# Fitting a minibinder to a DUF4168 protein

A site that mixes greasy side chains with polar amides poses a chemical problem: a binder must cover the first without leaving the second short of hydrogen bonds. The DUF4168 domain-containing protein from Saccharospirillum sp. presented such a surface to a 63-residue, three-helix minibinder. All structures and outcomes here were computed, with no affinity measurements behind them.

Target: MSHLKWLVTGLTLVVAAALSPAMAEDGAANVDDAQLEQFAAALTDVRDLGNEYSEQIASAESQEEARELQQEAQVEMVAAVEDTGMTVAEYNQIAEQMSQSPELMERVQTMLQ

Starting binder: MSEEEKIKKFQELIKKGIEKLIEKGLLSEENKILFFFFMYNIFQNDPDFDEEKFEKIIDKILN

Modelled complex:
């Protein structure tokens, strides 16, 4: 089974669980391909960081080490998003739009192949 | 375990984890989606679902 399907499904679930109910406007389908490519690249990098940090946190010998690793993971994830050329706020807006637009979800899945 | 059951358990765990981390100042509201993706990826890459493993990771950070 492809990890790409799980990445998109997981992001949709996370947005629904993490954000207040908000109606996306029909304009969500107009996110351009350049922004979606940035978004797709960020998703991939966050996944790779998740793999690295989850193992380190699970192996941490103290609460202090685990908290330092968690803080480092957040810094690295923000950096990964910003390295694509977008802010975390823009990332979050696209994630919300994608959760409400099957067209955007399909476009992102195609980019993540 | 079915994929649907994995998703449901993940929802319950991430709600608890995010609330606690934000209360302790360990996760910002802006980074909620990044953190959910981080935790979701753990469930994706562990072929044995492990609710206990997730709770251990959160407990190490909180306690």
């Amino acid at each position: 089974m492809s990890h790409l399907k799980w990445l998109v499904t997981g992001l949709t679930l996370v947005v629904a669980a993490a954000l207040s109910p908000a109606m996306a406007e029909d304009g969500a389908a107009n996110v351009d391909d350049a922004q979606l490519e940035q978004f797709a690249a960020a998703l991939t990098d966050v996944r790779d960081l998740g793999n690295e940090y989850s193992e380190q946190i699970a192996s941490a010998e103290s609460q202090e080490e685990a908290r330092e690793l968690q803080q480092e993971a957040q810094v690295e994830m923000v950096a990964a998003v910003e390295d694509t050329g977008m802010t975390v706020a823009e990332y979050n807006q696209i994630a919300e739009q994608m959760s409400q637009s099957p067209e955007l979800m399909e476009r992102v899945q195609t980019m993540l192949q | 375990m079915s994929e649907e059951e994995k998703i449901k358990k993940f929802q319950e765990l991430i709600k608890k984890g995010i609330e606690k981390l934000i209360e302790k100042g360990l996760l910002s509201e802006e980074n909620k989606i990044l953190f959910f993706f981080f935790m979701y990826n753990i469930f994706q890459n562990d072929p044995d679902f492990d609710e206990e493993k997730f709770e251990k990771i959160i407990d190490k950070i909180l306690n």

Each variant was made from, and compared with, the best design so far, called the reference. Residues belong to the binder unless marked as the target's.

## Leu34Ile + Phe37Leu

On helix 2, Leu34 nestled among target Val46, Met77, Val78, Val88 and Tyr91, while Phe37 met target Leu7, Leu11, Leu43 and Val46. The pair was predicted to be harmless, and the reference stayed. Both replacements reached fewer partners, but their hydrophobic character probably preserved enough packing.

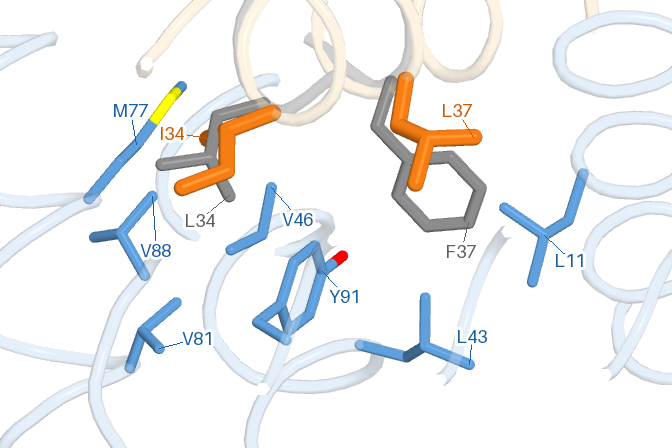
Leu34Ile + Phe37Leu near target Met77 and Tyr91, with old side chains gray, new ones orange and target residues blue. Each close-up shows one of several predicted models, with close polar atoms joined by dashes; only those that persist from model to model count as bonds in the text.

## Lys24Gln + Glu30Phe

Lys24, on helix 1, had no lasting target contact. Glu30, on helix 2, touched target Val88 and hydrogen-bonded through its backbone to target Asn92. The mutations were predicted to diminish binding sharply. No reliable pose emerged, though a bulky ring may have suited position 30 poorly.

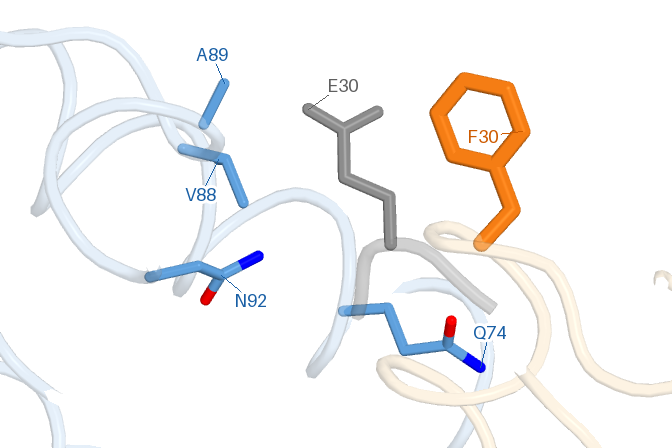
Glu30Phe overlaid on the reference pose, near target Val88 and Asn92.

## Ile14Ala + Leu27Phe + Leu34Met

Ile14, on helix 1, lacked a target partner, loop residue Leu27 leaned on target Gln74, and Leu34 occupied its hydrophobic pocket. This combination was predicted to be harmful. Its placement was uncertain, leaving altered pocket fit and a loosened binder core as possible causes.

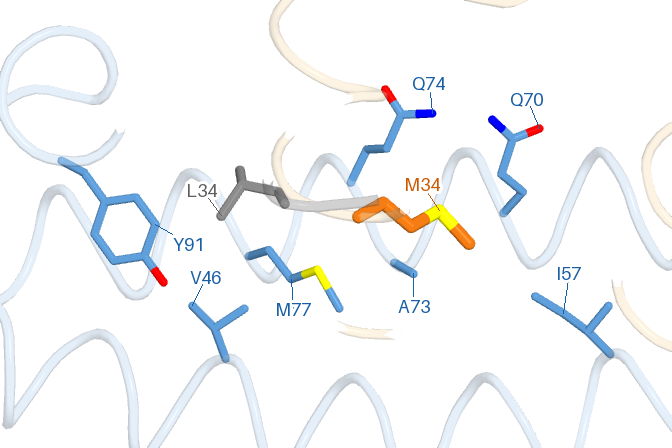
Leu34Met with target Val46, Met77 and Tyr91.

## Glu4Asp + Lys8Glu

Neither helix 1 residue consistently touched the target. The mutations were predicted to be helpful and were carried forward. The replacements made no lasting contacts either, but Phe10, Gln11 and Ile18 gained packing against target Trp6, Thr9 and Val14, respectively, while some helix 2 contacts disappeared. The benefit was presumably indirect, perhaps through added negative charge.

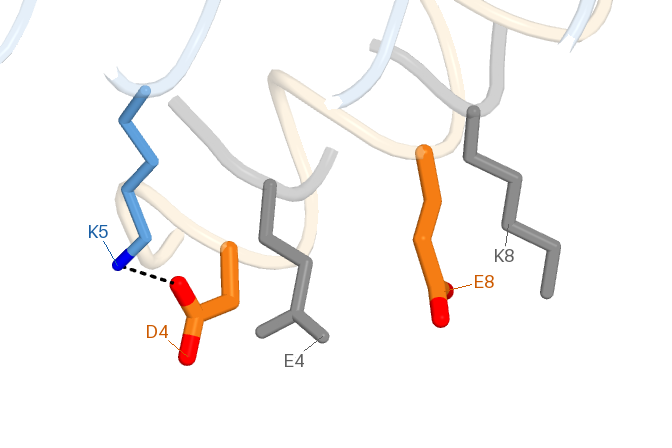
Glu4Asp + Lys8Glu with target Lys5.

## Ile18Leu + Glu30Val

Ile18, on helix 1, rested against target Val14, and Glu30 engaged target Val88 and Asn92. Replacing both was predicted to be severely damaging. The binder could not be placed reliably; valine, a poor helix former, may have disturbed the start of helix 2.

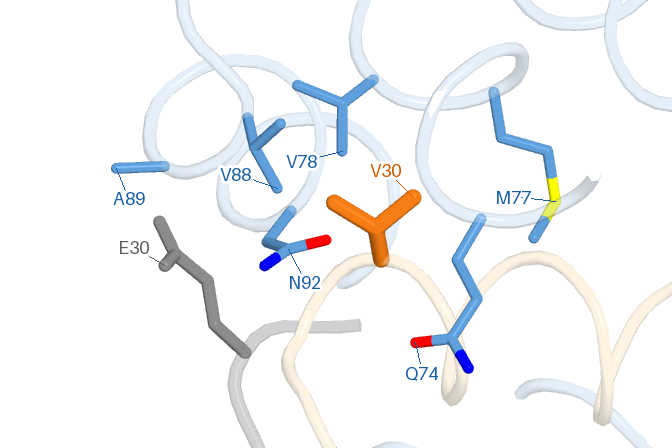
Glu30Val overlaid on the reference pose, near target Val88 and Asn92.

## Gln11Glu + Phe43Trp

Gln11, on helix 1, touched target Thr9 and Leu13, while Phe43, on helix 2, met target Trp6. Predicted binding was essentially unchanged, so the reference stood. Glu11 hydrogen-bonded to the backbone of target Gly10, whereas Trp43 found no stable partner. Gains and losses may have cancelled.

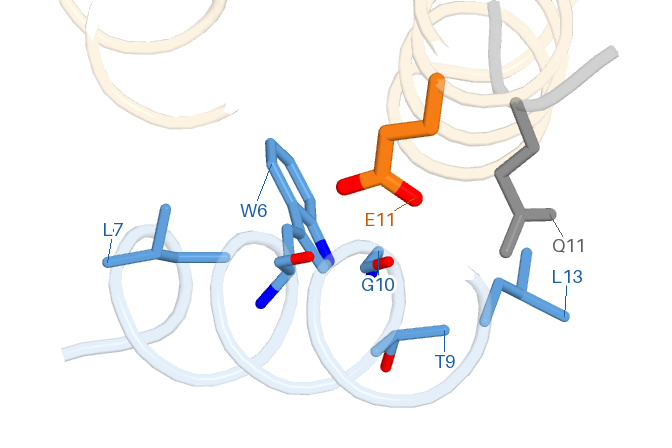
Gln11Glu with target Thr9, Gly10 and Leu13.

## Leu27Lys + Leu62Ala

Leu27 lay against target Gln74, and the backbone of Leu62, on helix 3, bonded to target Gln63 and Arg67. The variant was predicted to be very harmful and gave no dependable pose. Alanine can make the same backbone bonds, so lost leucine packing or the new charge seemed likelier causes.

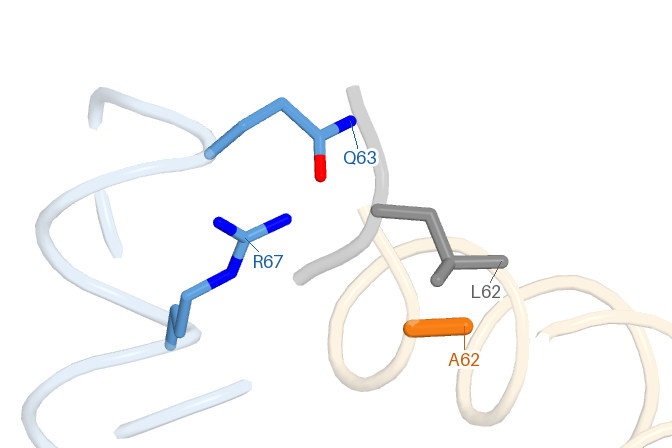
Leu62Ala with target Gln63 and Arg67.

## Ile7Tyr + Phe38Ala

Ile7, on helix 1, contacted target Lys5, Trp6 and Thr9. Phe38, on helix 2, spread across a patch including target Gly50, Tyr53, Ile57 and Met77. Together the mutations were predicted to boost binding, giving a new reference. Tyr7 hydrogen-bonded to target His3 and packed against target Trp6, while Ala38 kept only target Met77. Removing the ring may have eased crowding, though neither mutation was tested alone.

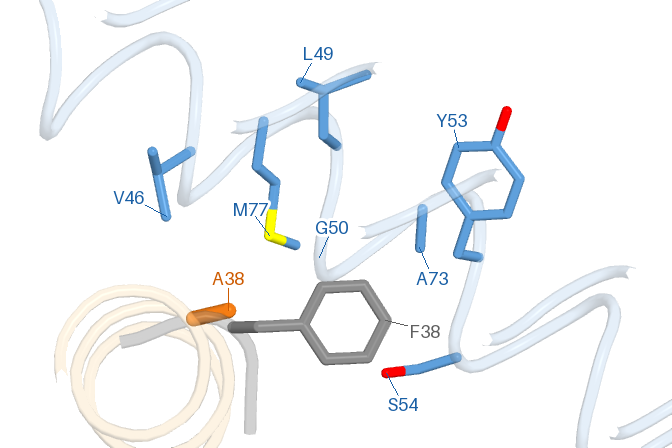
Phe38Ala with target Gly50, Tyr53 and Met77.

## Gly17Ala + Met39Tyr

Gly17, on helix 1, had no target partner, and Met39, on helix 2, grazed target Ser54. This pair was predicted to be advantageous and was kept. Tyr39 settled against that serine, while Ala17 stayed off the interface. Fuller packing, alanine's preference for helices, or both could have contributed.

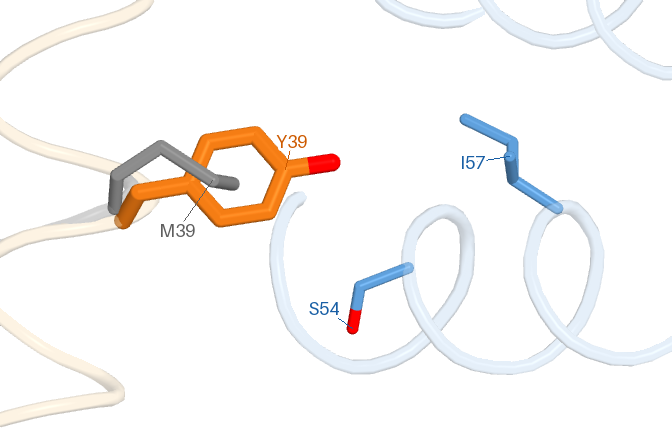
Met39Tyr with target Ser54 and Ile57.

## Phe35Tyr + Tyr40Phe

On helix 2, Phe35 brushed target Gln70, and Tyr40 hydrogen-bonded to the backbone of target His3 and Leu7. Swapping them was predicted to diminish binding greatly. Without a trustworthy pose, the cost of removing one hydroxyl could not be separated from that of possibly burying another.

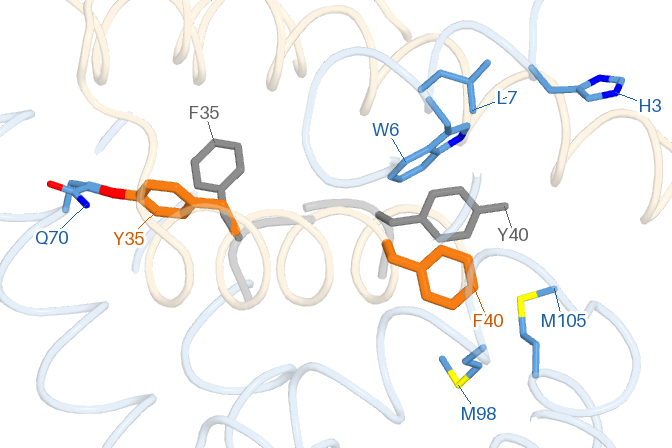
Phe35Tyr + Tyr40Phe with target His3, Leu7 and Gln70.

## Ile18Ala + Tyr40Phe

Ile18 touched target Val14, while Tyr40 supplemented its hydrogen bonds by packing against target Trp6 and Leu7. The mutations were predicted to be tolerated but were not adopted. Ala18 lost contact, and Phe40 shifted to target Gly10 and Val14, perhaps compensating. This cast suspicion on Phe35Tyr in the preceding variant.

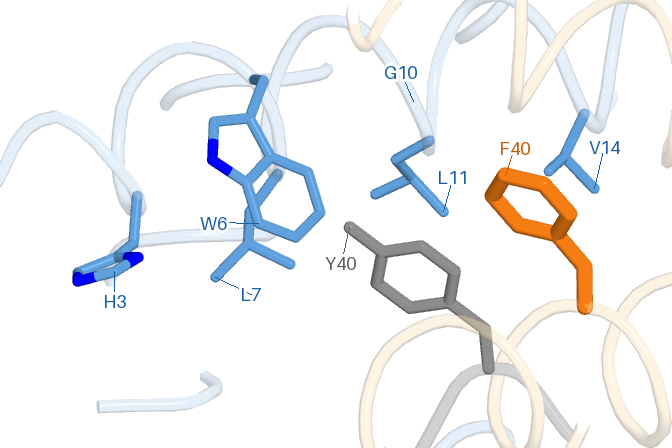
Tyr40Phe with target Leu7, Gly10 and Val14.

## Glu4 restored: Asp4Glu + Ile18Ala + Tyr40Phe

The same pair was joined by a mutation at Asp4, which hydrogen-bonded to target Trp6. The trio was predicted to be harmless, leaving the reference in place. Glu4 and Ala18 made no lasting contacts, Phe40 met target Gly10, and Leu34 gained target Val46. The Asp4 bond appeared dispensable.

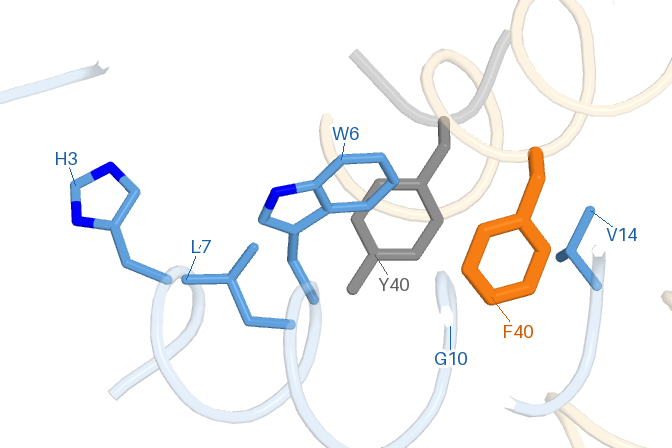
Tyr40Phe with target Trp6, Leu7 and Gly10.

## Glu30Tyr + Phe36Lys

Glu30 adjoined target Val88 and Asn92, and Phe36, on helix 2, covered target Leu7, Gly10, Leu11 and Val14. A large loss of binding was predicted, with no well-defined complex. Putting a charge on that greasy patch was plausibly costly, as replacing Glu30 may also have been.

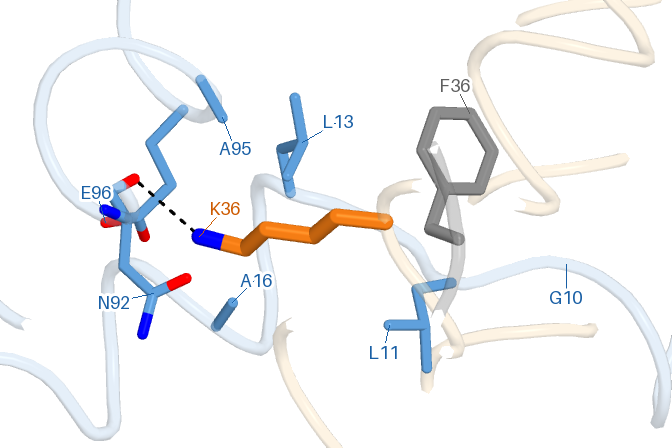
Phe36Lys with target Gly10 and Leu11.

## Phe35Met + Ile61Leu

Phe35 skimmed target Gln70, while Ile61, on helix 3, fitted against target Ile57, Ala66 and Gln70. These mutations were predicted to be damaging. Met35 reached target Met77, and Leu61 traded packing against target Ile57 for target Arg67. Tyr7 and Leu62 lost hydrogen bonds and Tyr39 lost packing, suggesting an unfavorable shift despite gains elsewhere.

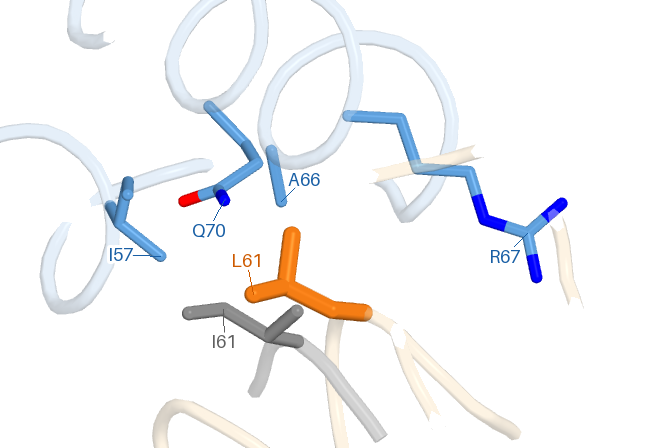
Ile61Leu with target Ile57, Ala66, Arg67 and Gln70.

## Gln11Met + Lys32Tyr + Phe37Leu

Gln11 contacted target Trp6, Thr9 and Gly10. On helix 2, Lys32 bonded to the backbone of target Val14, and Phe37 touched target Leu7, Leu11 and Leu43. The variant was predicted to boost binding and became the reference. Met11 retained target Gly10, Tyr32 covered target Val14 and Leu19, and Leu37 met target Leu43 and Tyr91. Better hydrophobic coverage was a plausible cause, although no single mutation could be credited.

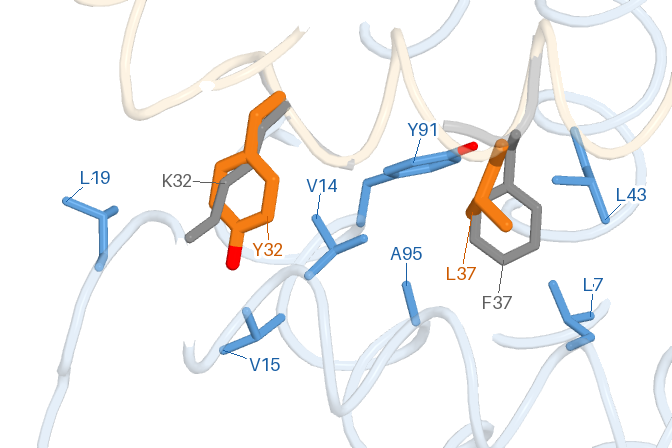
Lys32Tyr + Phe37Leu with target Val14, Leu19, Leu43 and Tyr91.

## Ile18Thr + Leu34Trp

Ile18 only grazed target Val14, whereas Leu34 sat among target Val46, Met77, Val78, Val88 and Tyr91. The pair was predicted to be highly damaging, and no convincing pose remained. Tryptophan probably overfilled the pocket, though threonine could also have weakened helix 1.

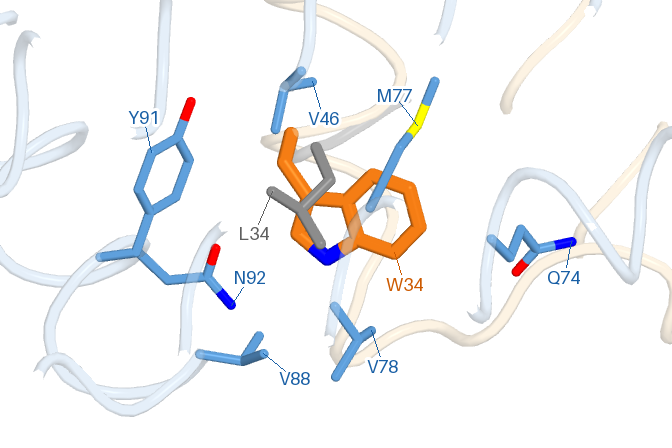
Leu34Trp with target Val46, Met77, Val88 and Tyr91.

## The assembled design

The best design carried Glu4Asp + Ile7Tyr + Lys8Glu + Gln11Met + Gly17Ala + Lys32Tyr + Phe37Leu + Phe38Ala + Met39Tyr. It was predicted to bind far better than the starting binder, with a confidently modelled interface.

Final binder: MSEDEKYEKFMELIKKAIEKLIEKGLLSEENYILFFLAYYNIFQNDPDFDEEKFEKIIDKILN

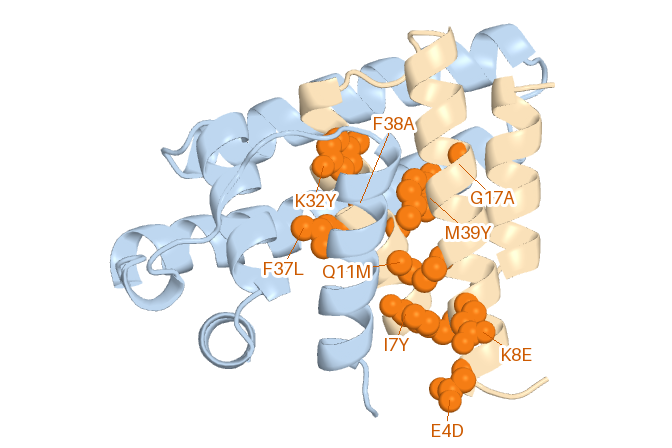
The whole complex, with the target pale blue, the binder pale orange and mutated side chains as orange spheres.

## What this target wants

The predictions favored a hydrophobic helix 2 with carefully sized side chains: Leu34 and Leu37 against target Tyr91, Phe36 against target Leu11, and a small Ala38 beside target Met77. Tyrosines at 7, 32 and 39 extended the packing, although each arrived with other mutations. Ile61 held helix 3 against the target, while Asn31 and the preceding loop supplied hydrogen bonds to target Gln74.

The predictions disfavored variants that replaced Glu30, Leu27 or Phe35, put tryptophan or methionine at 34, or placed lysine at 36. Because mutations came in groups, these cautions remained inferences about individual positions.